The starting design was a 123-residue nanobody, modelled with its CDR2 and CDR3 loops resting against a nuclear transport factor 2 family protein from Lactococcus. All structures and outcomes here were computed, and none was checked by experiment.

Target sequence (possibly one domain of the protein): MEDAKKIIILYKDLNDWMVSKQTARLGRLFTEEAYLKHMTGYIQPITEWLEQIDSGEIKYFESTEENVKVLEINNHSAKLLGKNQVKAQVWGSMWSGGLQQIYHFVKINDVWRITGSEASSY

Starting nanobody: QVQLQESGGGLVQAGGSLRLSCAASERISSFAVMGWFRQAPGREREFLAQIFWRNDTTYYAESVKDRTTISRDNAKNTVYLEMNNLNADDTGIYFCAANKRPPLFPNAPMDYWGQGTQVTVSS

This is the structural model for those sequences.
């Protein structure tokens, strides 16, 4: 399977597993020191994010893909732009809107893993 | 009961600078995030800057980031806002705000607010 297709499948699985709360599967997609930079500027460690999904402090109700594009890719690293319409609740506050994510990937032992992301609204 | 108190407002000449202080009734280390907002007459309250306690990361509204600094002094238990090159559009009430939990989306309300301090920029 072409690497660009593998990256796109990872993005789709990521969003599906966020909604279905498959935190063990989510965790295997990331490097241990991966981060998520939220649109508020908060840079969240992946372990904290996963714990908050498990506890229900972060809930993703829907994530509908509008666009996904591989921006850069070589034998070692990749960058992907994803745009999804998201419905979520954090600490009891609801949010619905366009979530744009740039995901950074590295290839380790022929397996792609996420090293971090930066979010904004669209 | 958490209390935030702003100080340092007042009348400032256009082209001048402001430095606002926010004192808290408890240790600022108890907040995941502290920040500054302002409200101009007839306008919605707007975000200016915030600082996250755990990793000391700062984040600024794009419109002011090139002339604004948020900082903290743990010994004085105080968070500061500095803004340079003021103009009339900077007139408004400036609020300190804080959360015990880091917001992930922009519509998350801040849990605690100060009373605000007036800043008026004269030409």

Residues are numbered sequentially along each chain, without an antibody numbering scheme. In CDR2, Q50, F52 and Y59 met the target's T40 to Y42 stretch. In CDR3, L104 lay against the target's H38, Y42, I58 and V90, and F105 against its M39, A88, V90 and W95. Around that pair, the binder's R101 leaned on target W91, P106 touched target M39, and N107 hydrogen-bonded to the backbone of target M94.

Each round was compared with the working design, the best one found up to that point.

## Round 1: F52I/P102E

Once F52I/P102E was made, the predicted interaction with the target was undermined. The F52 ring had covered target G41 and Y42, whereas isoleucine only grazed T40. E102 kept proline's contact with target Y42, but the binder's Q50 lost its hydrogen bond to the target's T40 backbone. The missing ring was a plausible cause, though neither substitution was tried alone.

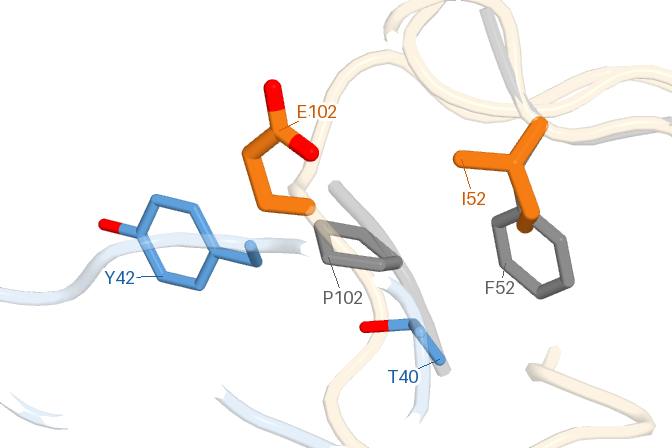
F52I/P102E near target T40 and Y42, with the old binder laid onto the new pose, old side chains in gray, new ones in orange and target residues in blue. Throughout, dashed lines are the polar contacts of just the one model drawn; the text counts only contacts that most of the models share.

## Round 2: T57A/R101G

In this binder, T57A/R101G sharply reduced predicted binding. T57 had only brushed target G41 and I43, so alanine gave up little there. R101 had rested on target W91, which glycine, with no side chain, hardly reached. The binder's Y59 and P103 also lost their packing against target G41 and T40, respectively.

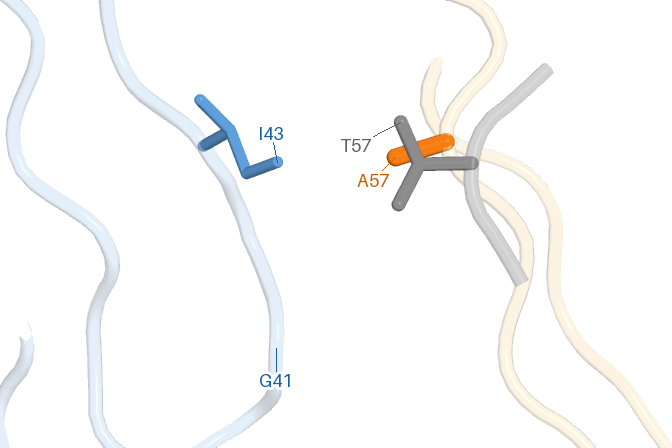
T57A beside target G41 and I43.

## Round 3: R101A

Introduced alone, R101A left the predicted affinity severely compromised. The variant could not be placed reliably on the target, so its contacts were unknown. Arginine can lay its long chain and positive charge across a tryptophan ring, and the result suggested that alanine's methyl group was a poor replacement beside target W91.

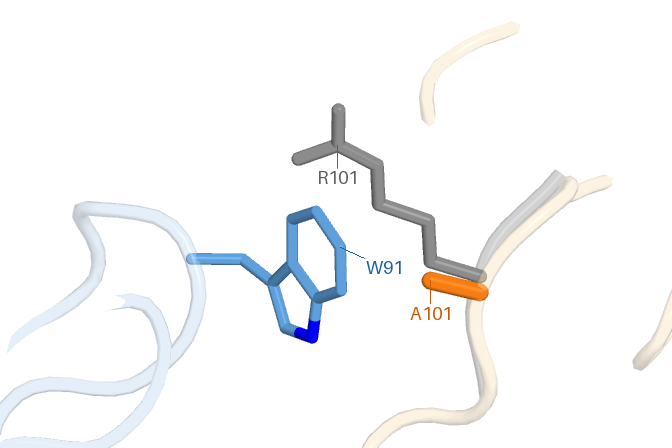
R101A with target W91.

## Round 4: F105Y/P106Y

When F105Y/P106Y went ahead, the working design remained the better predicted binder. Y105 kept the same target neighbours as phenylalanine, while Y106 added contact with target T40 and a hydrogen bond to the M39 backbone. Elsewhere, the binder's Y59 slipped off target G41 and P109 met target S93. These contacts did not readily explain the loss, although putting a hydroxyl in the hydrophobic surroundings of position 105 may have been costly.

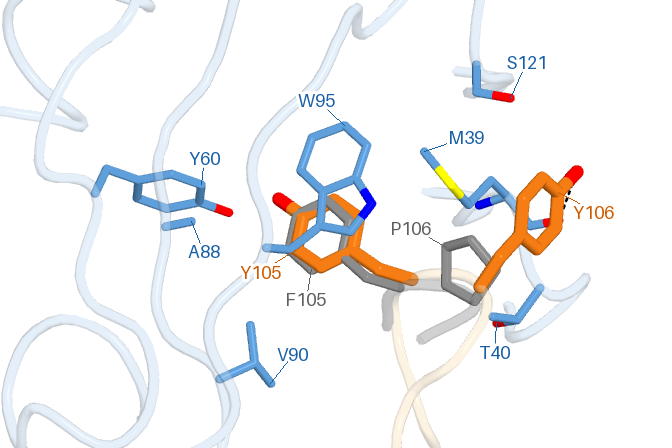
F105Y/P106Y among target M39, T40, A88, V90 and W95.

## Round 5: Y59D/F105P

Bearing Y59D/F105P, the nanobody was predicted to bind far less strongly, and no dependable pose emerged. The pair removed one aromatic ring from target T40 and G41 and another from the patch around target V90 and W95. Neither a short, charged aspartate nor a compact proline was likely to cover those surfaces, but the blame could not be divided.

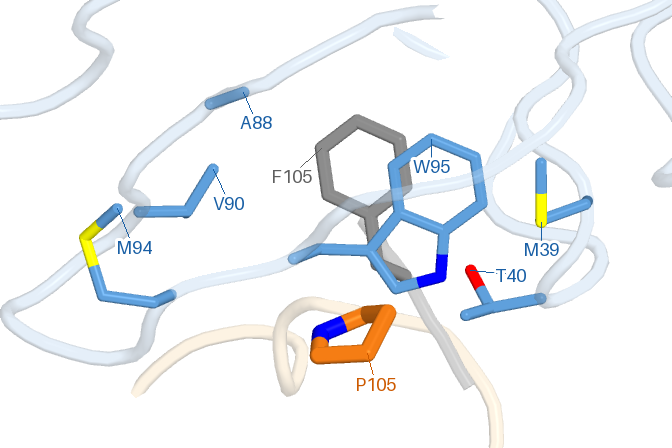
F105P, with the variant laid onto the earlier design's pose, near target M39, A88, V90 and W95.

## Round 6: F105M/N107T

The computed verdict on F105M/N107T was a large loss in affinity, again without a trustworthy pose. Methionine is hydrophobic but lacks phenylalanine's flat, rigid face. Threonine is shorter than asparagine and may have been unable to reach the backbone of target M94. Either substitution could have been responsible, and the starting sequence remained the working design.

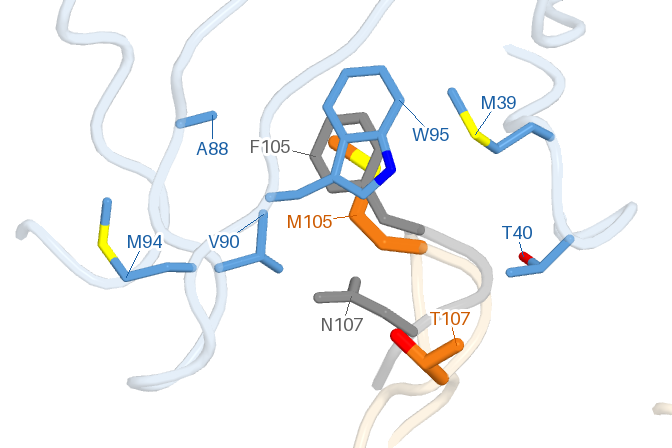
F105M/N107T with target M39, V90, M94 and W95.

## Round 7: N55L

Once N55L was made, the modelled interaction was strengthened. Asparagine had only skimmed target I43, and leucine settled against it. An isoleucine side chain offers a polar amide nothing to bond with, so a hydrophobic partner probably suited it better by burying more nonpolar surface. N55L was carried forward.

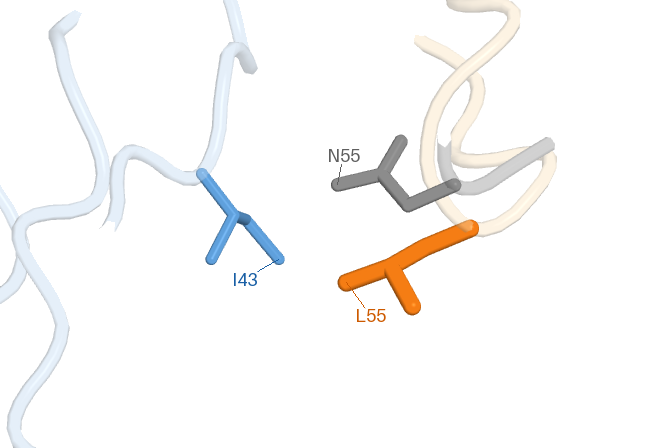
N55L beside target I43.

## Round 8: T57A/R101G

In the updated binder, T57A/R101G again cut predicted binding steeply, this time leaving the pose uncertain. T57 now sat against target I43, and R101 still lay on target W91, so both substitutions trimmed side chains that were in use. The gain from L55 evidently did not make them dispensable as a pair.

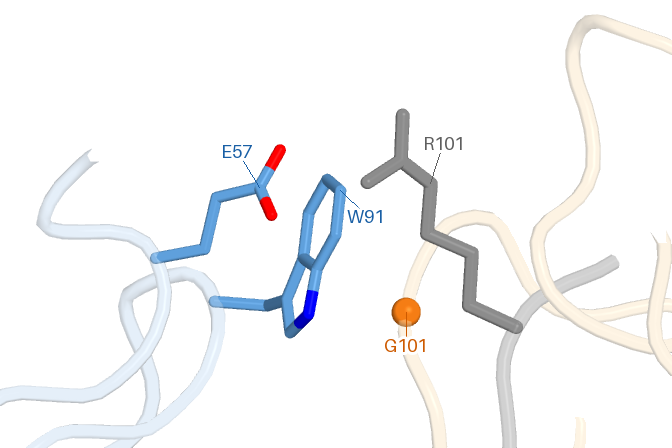
R101G near target E57 and W91.

## Round 9: Y59K/L104I

Introduced together, Y59K/L104I left the predicted affinity roughly conserved. In the working design, Y59 hydrogen-bonded to the backbone of target M39. Lysine kept that bond and the contact with target T40, but let go of G41. I104 held on to target H38, I58 and V90 while losing Y42. Much of the original chemistry survived, which may explain the tolerance, but the pair was not adopted.

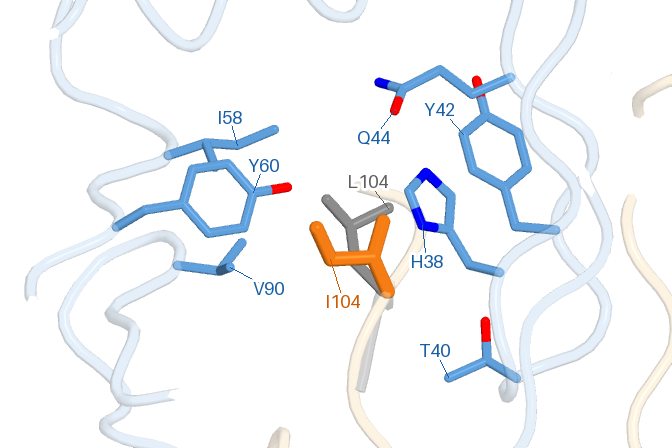
L104I among target H38, Y42, I58 and V90.

## Round 10: Y59M/R101K

When Y59M/R101K went ahead, the working design was outperformed in predicted binding. K101 stayed on target W91, offering a long chain and a positive charge much as arginine had. M59 touched target T40 but gave up G41 and the M39 hydrogen bond, while the binder's T57 gained a bond to the target's G41 backbone. The source of the improvement was unclear from these contacts, and both substitutions were kept.

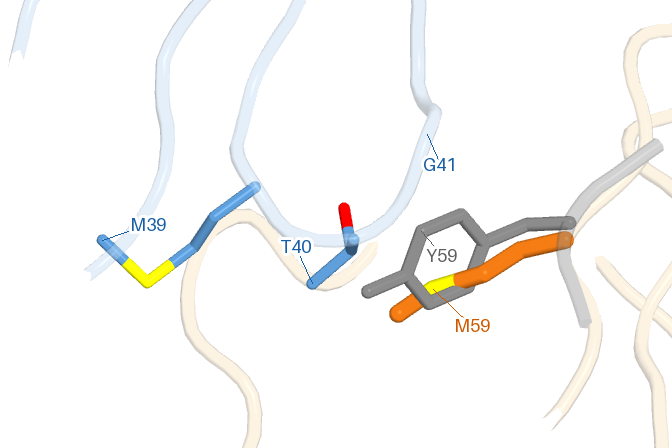
Y59M beside target M39, T40 and G41.

## Round 11: T57E/L104P

Bearing T57E/L104P, the binder was expected to hold the target much less strongly, and its placement was unresolved. Glutamate put a longer, charged side chain where threonine had fitted against target G41 and I43. Proline removed leucine's reach toward target I58 and V90 and may also have distorted CDR3. The pair was discarded.

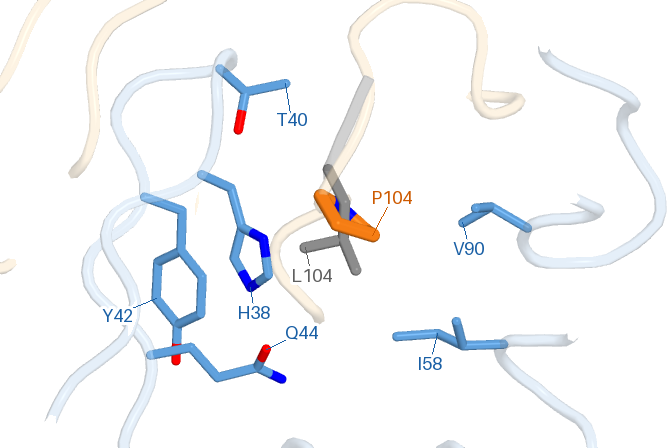
L104P with target H38, Y42, I58 and V90.

## Round 12: T57N

For T57N, the prediction was a gain in affinity. Like threonine, asparagine hydrogen-bonded to the backbone of target G41 and lay against I43, so the contacts alone did not explain the difference. Its amide may have offered better bonding geometry. N57 joined the working design.

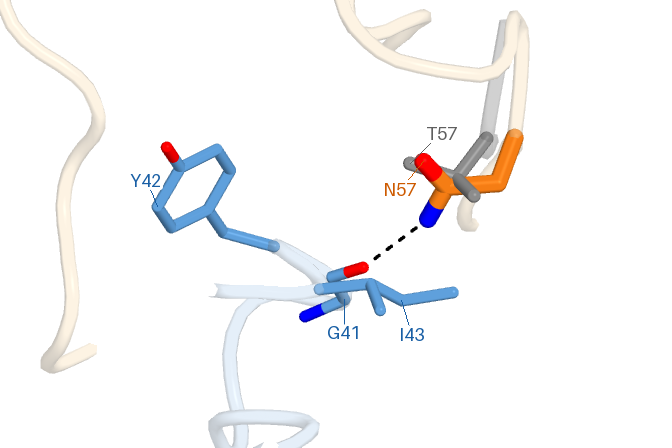
T57N beside target G41, Y42 and I43.

## Round 13: M59Y

Once M59Y was made, the predicted interaction stayed about as strong as in the working design. The restored tyrosine regained target G41 and the hydrogen bond to the M39 backbone, while the binder's R54 came away from target Y42. Those changes may have offset each other, and M59 stayed. The tie also hinted that the gain in round 10 owed more to K101 than to methionine.

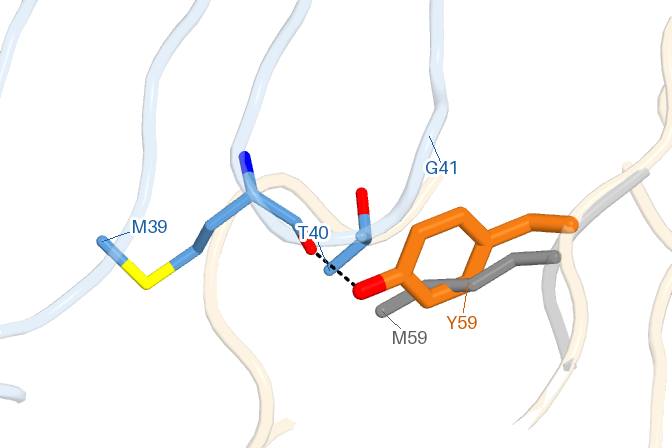
M59Y with target M39, T40 and G41.

## Round 14: L104S/N107Y

In this binder, L104S/N107Y greatly reduced computed binding and gave no reliable pose. Small, polar serine was unlikely to replace leucine against target H38, Y42, I58 and V90. Tyrosine, meanwhile, may have been too bulky for the spot where N107 met target M94 and W95. Their separate effects were unknown, and neither was kept.

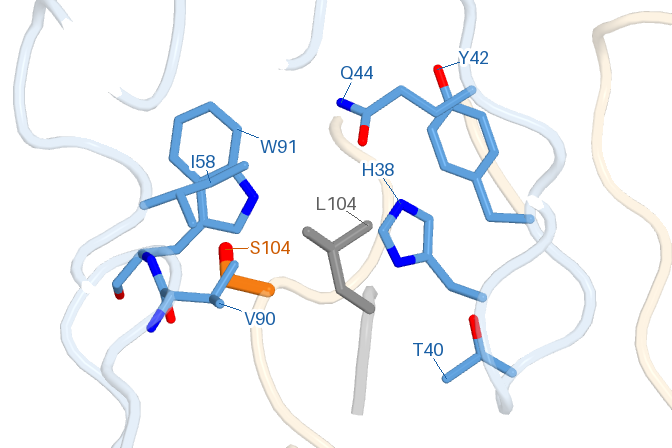
L104S, with the variant laid onto the earlier design's pose, near target H38, Y42, I58 and V90.

## Round 15: P106R

Introduced by itself, P106R gave a much poorer predicted affinity. Proline had sat against target M39, whereas arginine made only glancing contact with M39, T40 and W95. Next door, the binder's N107 lost its hold on target M94 and W95, and R54 lost a hydrogen bond to the target's I43 backbone. Although the binder's P102 picked up target W91, the long, positive side chain appeared to unsettle the wider interface.

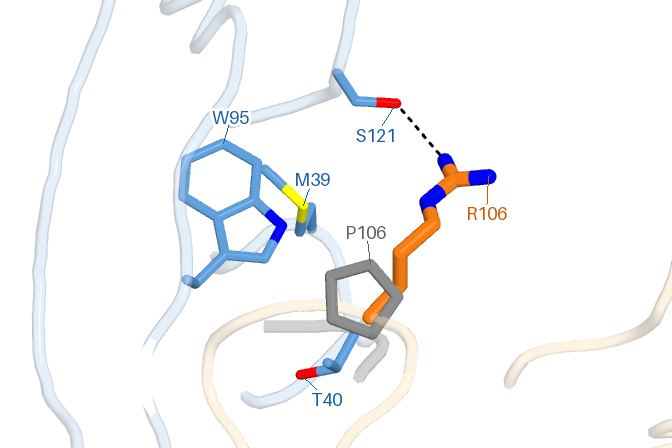
P106R near target M39, T40, W95 and S121.

## Round 16: M59Y/P106D

When M59Y/P106D went ahead, the variant overtook the working design in predicted binding. D106 kept the contact with target M39 and added a hydrogen bond to W95, whose ring NH is a natural partner for a carboxylate. Y59 came with the same exchange of contacts as in round 13. Since M59Y alone had made little difference on this same background, aspartate probably supplied the gain, perhaps with help from tyrosine. Both were kept.

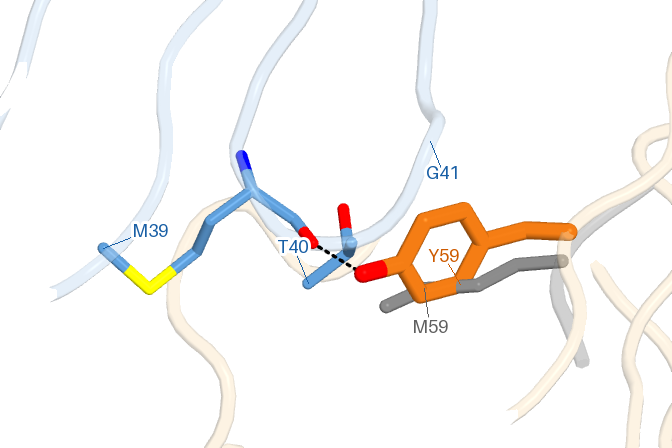
M59Y alongside target M39, T40 and G41.

## The final design and what the target wants

The best design overall came from round 16: QVQLQESGGGLVQAGGSLRLSCAASERISSFAVMGWFRQAPGREREFLAQIFWRLDNTYYAESVKDRTTISRDNAKNTVYLEMNNLNADDTGIYFCAANKKPPLFDNAPMDYWGQGTQVTVSS

It differed from the start by N55L/T57N/R101K/P106D, with position 59 back at tyrosine. It was predicted to bind far better than the starting nanobody, and its interface was modelled with confidence.

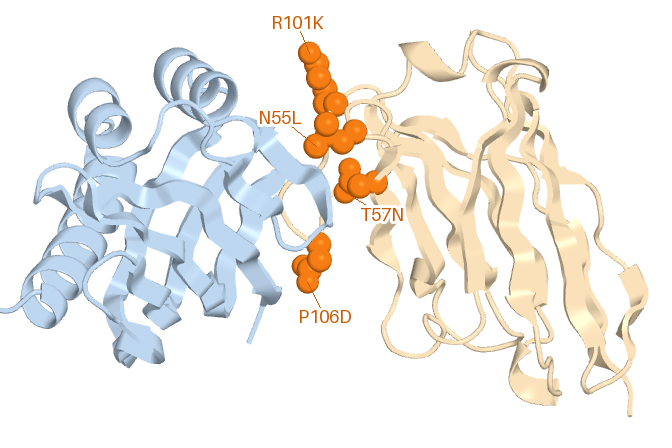
The whole final complex, with the target in pale blue, the binder in pale orange and the side chains that differ from the start as orange spheres.

In CDR3, the predictions favored a hydrophobic centre: leucine, or possibly isoleucine, at 104 against target H38, I58 and V90, and phenylalanine at 105 against target M39, A88, V90 and W95. Around it, they favored a long, positive side chain at 101 for target W91, a short hydrogen-bond acceptor at 106 for target W95, and asparagine at 107 for the target's M94 backbone.

In CDR2, they favored covering the target's T40 to I43 stretch with an aromatic ring at 52, a hydrophobic side chain at 55 and an amide at 57. Position 59 was more forgiving, accepting tyrosine, methionine and, in one paired substitution, lysine.

The clearest things to avoid, by these predictions, were a tiny side chain at 101 and arginine at 106. Proline or serine at 104, and the replacements tried for F52, F105 and N107, also looked risky, though each was only ever seen alongside another substitution.